Researcher: A tryptophan lies on one strand of our target, the ribosomal silencing factor RsfS from an unclassified Planctomycetota bacterium, and a nanobody is modelled against that face.

The target sequence is MTPRQLALLAAEVCDEKKAKEIIVLDVRKITTISDYFIVCSTTNERQARAIAEGMRMRMKELGRREMGVEGIEDARWVLQDFGDIVLHIFHESQREFYDIEGLWADAKQVRWKKASKKS

The starting nanobody is QVQLVESGGGLVQAGGSLRLSCAASGSTAYINTMGWYRQAPGKQRELVAAINRHGRTEYADSVKGRFTLSRDNAKNTVYLQMNSLKPEDTAVYYCNVKSEAFYWGQGTQVTVSS

Predicted complex (target, then binder):
Amino acid sequence: MTPRQLALLAAEVCDEKKAKEIIVLDVRKITTISDYFIVCSTTNERQARAIAEGMRMRMKELGRREMGVEGIEDARWVLQDFGDIVLHIFHESQREFYDIEGLWADAKQVRWKKASKKS
Amino acid sequence: QVQLVESGGGLVQAGGSLRLSCAASGSTAYINTMGWYRQAPGKQRELVAAINRHGRTEYADSVKGRFTLSRDNAKNTVYLQMNSLKPEDTAVYYCNVKSEAFYWGQGTQVTVSS
């Protein structure tokens, strides 16, 4: 599974957990830390913990080690590092304060969600 | 990577003041947020104050009106002015920088005697 495929899978996990404002950023030309950031918003601490735990389990099934997690205690900004990708989970009240999209505006956004069926 | 240098902790009587500083160096172009957390013995580390890249600040309710966080962008340095200190403010204070990863200072002890 390529880093790009892994990032798309992570976005789908966030969506399954009802996260909002999900974006995928290609950061390969900007930082050497990882290839992709996946960014999402949550409405409460329990949802953020559920996303982080679900992601950890899904990556473990794929043989991908969780290299670190930060911010889980208050869930304002959770950073979950899997090497090739990093998951960023924001409490919705904090998304604008941190302005992730603005800071990483030079990163290309990757389409992760297929078009909905027409009605 | 980001490297952090903290200073300014110590022992002070209740009602007194301290000023903490934290200078960031290294790969600073993508710093999102700088600020301070604190941890008292037996408690979880908690946010004290944070300032975003646009200069907007947030404070814990317990320190509002007493603590002021400011930033010198040219030096990538934040200052925490702590006034009207209470014994409950006694903790290890950690500088925190959030960017592509979270970076933490070594911690500086603040002790407020009654």

How do they meet?

Modeller: Numbering sequentially along each chain, the nanobody's CDR3 covers that tryptophan, the target's W77. CDR2 lies against the target's helical F97, and CDR1 reaches its Y98 and L103. All structures and effects on binding here are a prediction model's presumably reasonable guesses, not measurements.

Researcher: The first round changes the binder's T to R at position 33, A to I at position 101 and F to M at position 102. What happens?

Modeller: It is predicted to bind far worse. In the starting design, T33 touches the target's Y98, A101 grazes L79, and F102 rests on E70, W77 and L79. The variant has no reliable pose, and the blame cannot be divided.

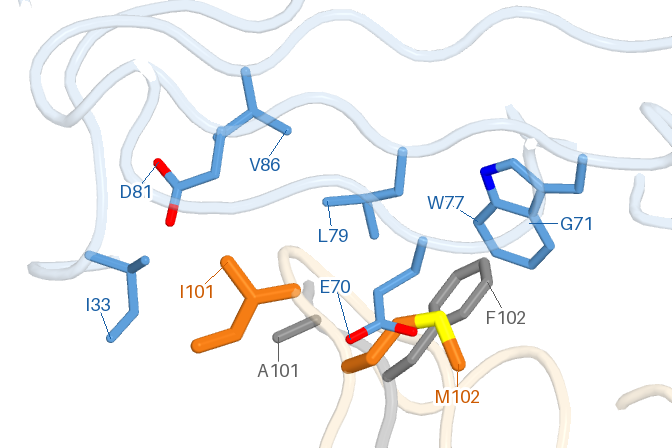
F to M at position 102 and A to I at position 101 near target W77 and L79, with old side chains gray, new ones orange and the target blue. Only one of the repeated predictions is pictured each time, with dashes for its possible hydrogen bonds; the text counts only contacts that most of the models share.

Researcher: From the start again, what about N to Y at position 52, A to L at position 101 and F to R at position 102?

Modeller: Predicted binding is far worse, with no dependable placement. The substitutions remove both the F102 ring and N52, which hydrogen bonds to the backbone of target F97. Either loss could matter.

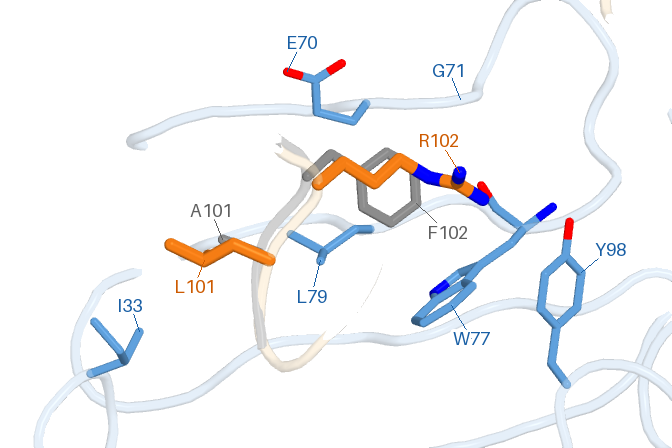
F to R at position 102 and A to L at position 101, overlaid on the earlier pose near target W77 and L79.

Researcher: And I to V at position 31, I to V at position 51 and K to V at position 98?

Modeller: This is predicted to bind much worse, and its pose is uncertain. The isoleucines only brush the target's L103 and F97, whereas K98 lies against W77. That makes the lysine a suspect, though it is not isolated here.

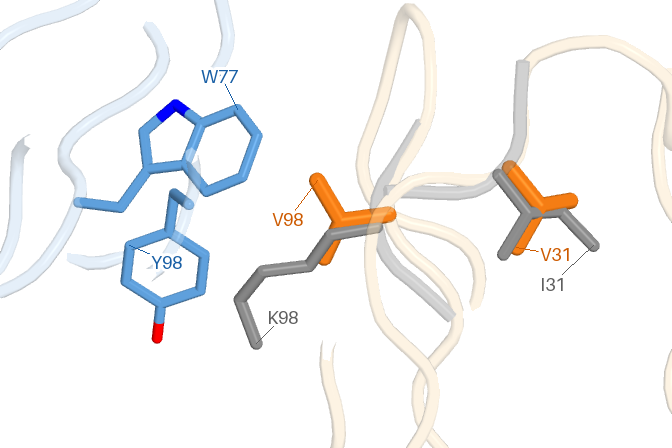
K to V at position 98 and I to V at position 31, with target W77 and Y98.

Researcher: What does E to D at position 58 do?

Modeller: It is predicted to bind about the same. The shorter CDR2 acid keeps the salt bridge to target R76 and the contact with F97, so either length seems to fit. The starting design stays.

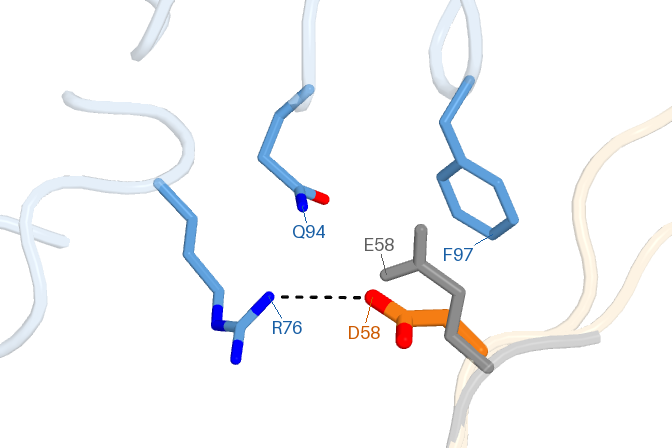
E to D at position 58, with target R76, Q94 and F97.

Researcher: And F to M at position 102 alone?

Modeller: That is predicted to bind far worse, without a credible pose. Methionine is hydrophobic too, so the target's E70, W77 and L79 probably suit a flat, rigid ring better than a flexible chain.

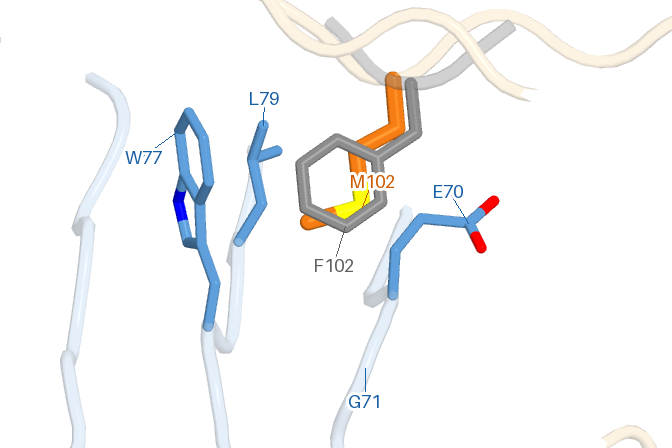
F to M at position 102, with target E70, W77 and L79.

Researcher: How about T to W at position 57?

Modeller: The variant is predicted to bind worse. Like threonine, this CDR2 tryptophan only skims target F97, while the binder's framework L47 loses contact with R76. The bulk seems to unsettle the fit without adding packing.

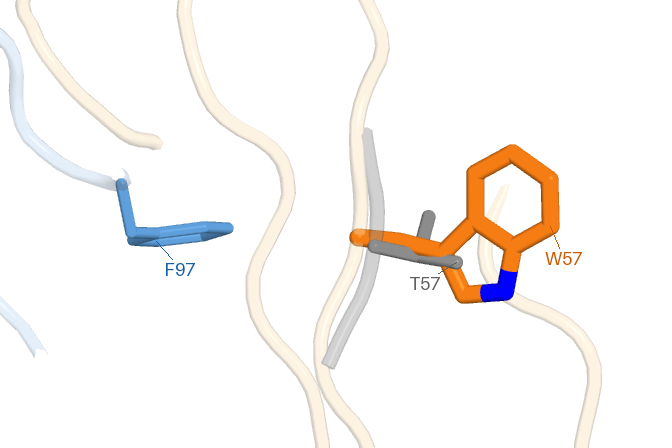
T to W at position 57, with target F97.

Researcher: Next come E to D at position 58, E to R at position 100 and A to V at position 101. How do they fare?

Modeller: Together they are predicted to bind better, giving the best design so far. R100 keeps the glutamate's contacts with target I33 and W104 and adds a hydrogen bond to T31. V101 lightly touches D81 as well as L79. D58 keeps its salt bridge and was neutral alone, so the gain probably comes from the CDR3 pair.

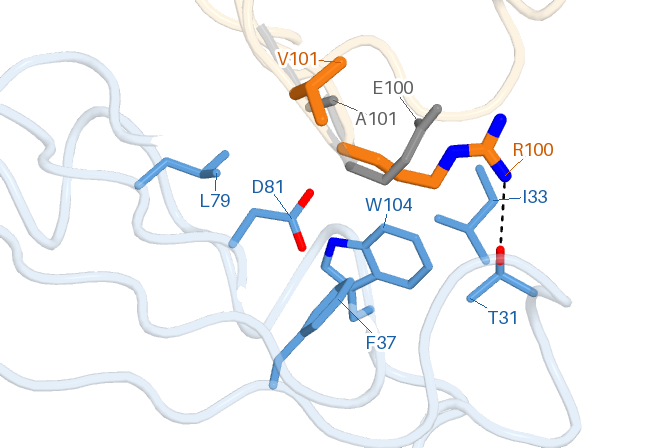
E to R at position 100 and A to V at position 101, with target T31, I33, L79 and W104.

Researcher: On that design, what about Y to L at position 30, N to V at position 52 and F to R at position 102?

Modeller: Binding is predicted to be far worse, and no pose is trustworthy. Gone are Y30's ring against target I30 and W104, N52's backbone hydrogen bond and F102's ring. Their separate costs are unknown.

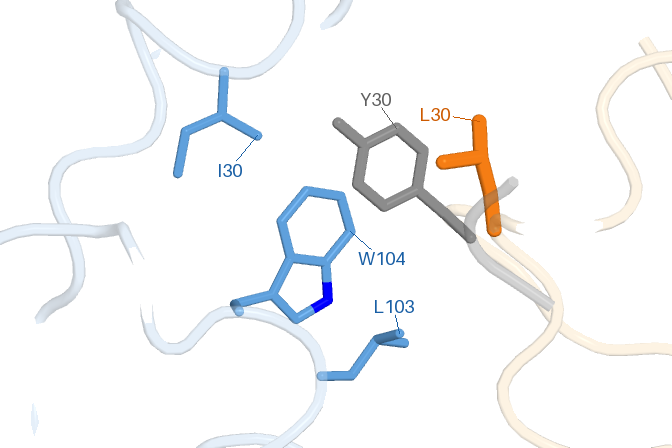
Y to L at position 30, overlaid on the earlier pose with target I30, L103 and W104.

Researcher: And I to P at position 31?

Modeller: It is predicted to bind far worse. I31 hardly touches target L103, and proline makes no lasting contact, but its neighbours suffer. Binder Y30 leaves I30 and W104, and N32 leaves W77, although T33 gains F97. Proline's constrained backbone probably reshapes CDR1.

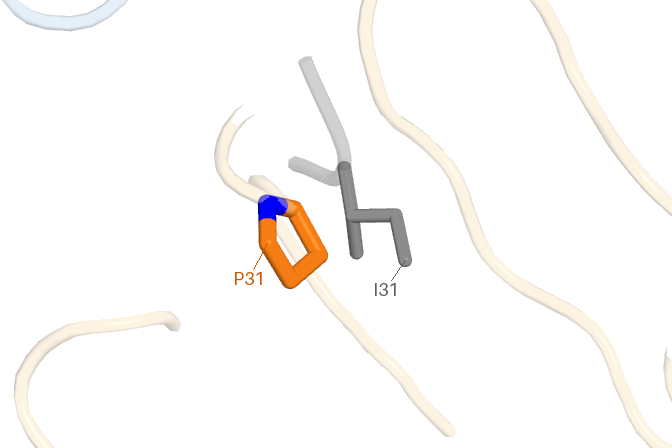
I to P at position 31, with no target residue close enough to draw.

Researcher: What about R to F at position 53, H to Y at position 54 and R to Q at position 56?

Modeller: This set is predicted to bind better and becomes the best design so far. F53 gives up arginine's salt bridge to target D99 and hydrogen bond to G102's backbone, lying instead across D99, G102 and L103. Y54 retains a hydrogen bond to D99 and now presses against it, while Q56 stays peripheral. Binder R100 trades T31 and W104 for F37. Aromatic packing may outweigh the lost polar bonds, but no substitution is isolated.

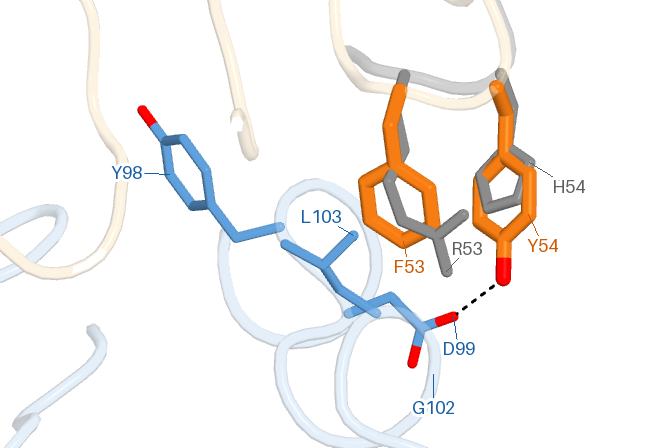
R to F at position 53 and H to Y at position 54, with target D99, G102 and L103.

Researcher: From there, N to H at position 52, Y to E at position 54 and T to Y at position 57?

Modeller: Far worse binding is predicted, with no convincing pose. Glutamate could repel target D99, histidine may disrupt N52's bond to the F97 backbone, and position 57 again gains bulk. Any might contribute.

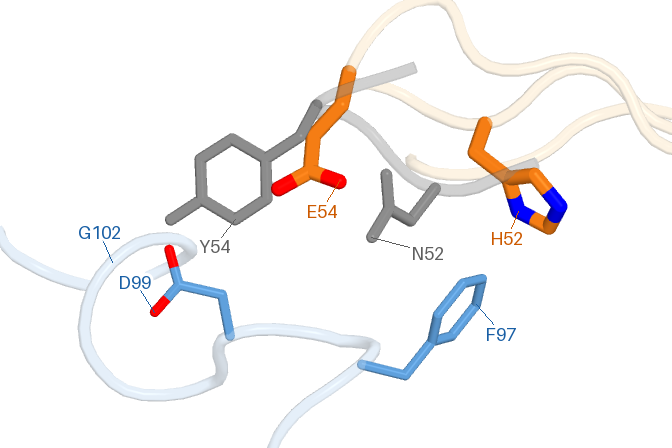
Y to E at position 54 and N to H at position 52, with target F97 and D99.

Researcher: And K to M at position 98?

Modeller: That too is predicted to bind far worse, with the placement unresolved. Methionine is about lysine's length but uncharged, so the amine may matter, perhaps by attracting the ring of target W77. This also fits the round with valine here.

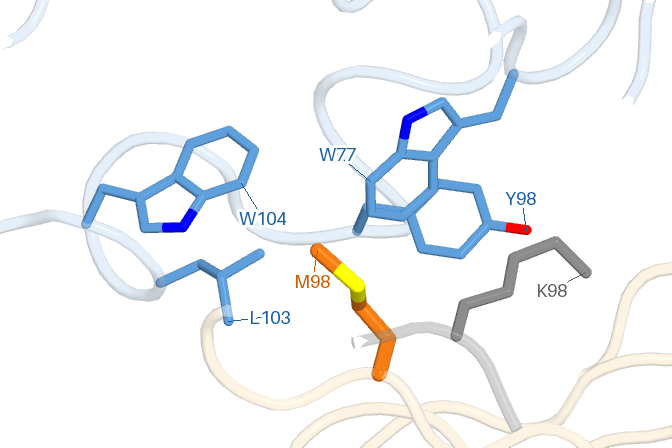
K to M at position 98, with target W77, Y98, L103 and W104.

Researcher: What does V to W at position 101 do?

Modeller: It is predicted to bind better, making it the best design so far. Valine only grazes target L79 and D81, whereas tryptophan spreads over G68, V69, E70 and L79. Glycine's lack of a side chain probably lets the ring lie close to the strand. Binder R100 also returns from F37 to W104.

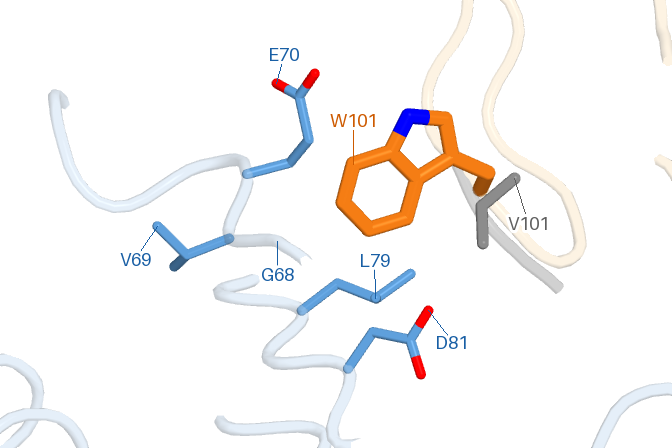
V to W at position 101, with target G68, V69, E70 and L79.

Researcher: On that design, T to S at position 33, F to R at position 53 and W to A at position 101?

Modeller: The combination is predicted to bind worse. S33 keeps target Y98 but loses F97, R53 touches only L103 without regaining its salt bridge, and A101 just reaches L79. Binder K98 picks up Y98, apparently too little to offset the lost packing.

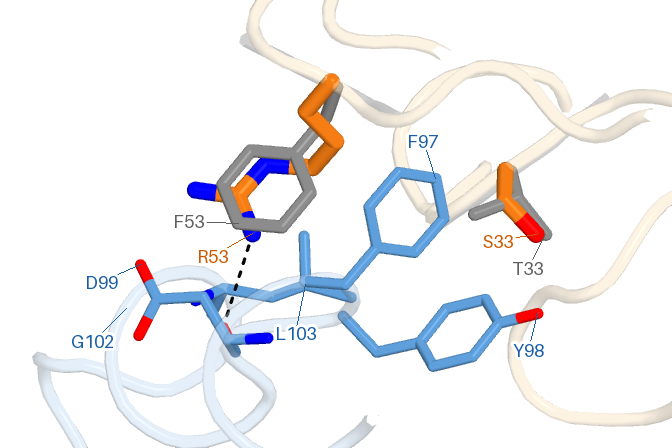
F to R at position 53 and T to S at position 33, with target F97, Y98, D99 and L103.

Researcher: And F to S at position 53 alone?

Modeller: Predicted binding is worse. Serine holds none of the ring's contacts with target D99, G102 and L103. Binder Y30 also slips off I30 and L103, though K98 gains Y98. The ring may both cover this patch and steady CDR1.

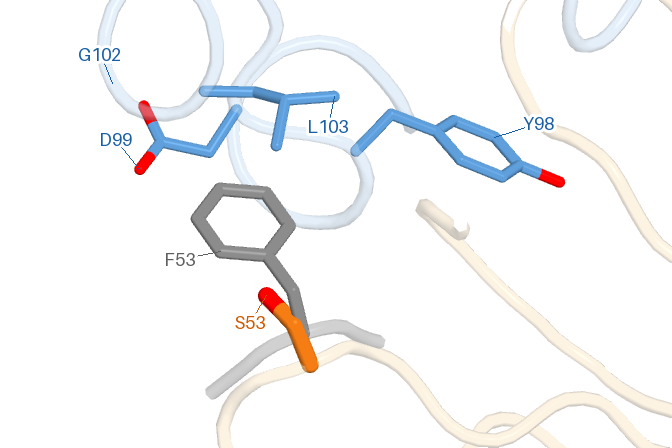
F to S at position 53, with target D99, G102 and L103.

Researcher: What about D to L at position 58?

Modeller: It is predicted to bind about as well, and D58 stays. Leucine loses the salt bridge to target R76 but still touches F97. The charge pair seems dispensable, or hydrophobic contact makes up for it.

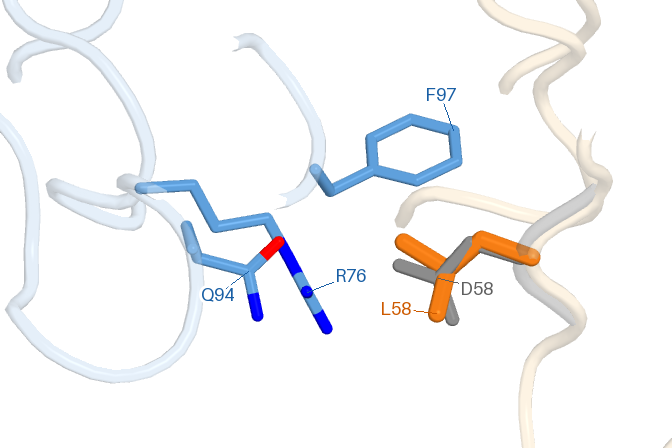
D to L at position 58, with target R76, Q94 and F97.

Researcher: Which design is best overall?

Modeller: The one carrying F53, Y54, Q56, D58, R100 and W101. It has a confident modelled interface and is predicted to bind far better than the start.

Its sequence is QVQLVESGGGLVQAGGSLRLSCAASGSTAYINTMGWYRQAPGKQRELVAAINFYGQTDYADSVKGRFTLSRDNAKNTVYLQMNSLKPEDTAVYYCNVKSRWFYWGQGTQVTVSS

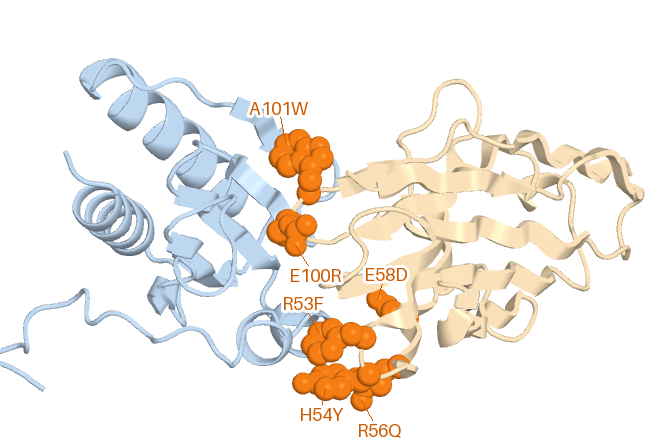
The whole final complex, with the target pale blue, the binder pale orange and side chains that differ from the start as orange spheres.

Researcher: What does this target want from a binder?

Modeller: The predictions favor broad aromatic cover: binder F102 on target W77 and L79, W101 over the G68 to E70 strand, and F53 across D99, G102 and L103. They also favor lysine at position 98 against W77. Binder Y54 bonding to D99, N52 bonding to the F97 backbone, R100 on I33 and Y30 on I30 belong to the favored interface, though none is tested alone. Position 58 accepts an acid or leucine. The predictions argue against methionine at 98 or 102, serine at 53, tryptophan at 57 and proline at 31.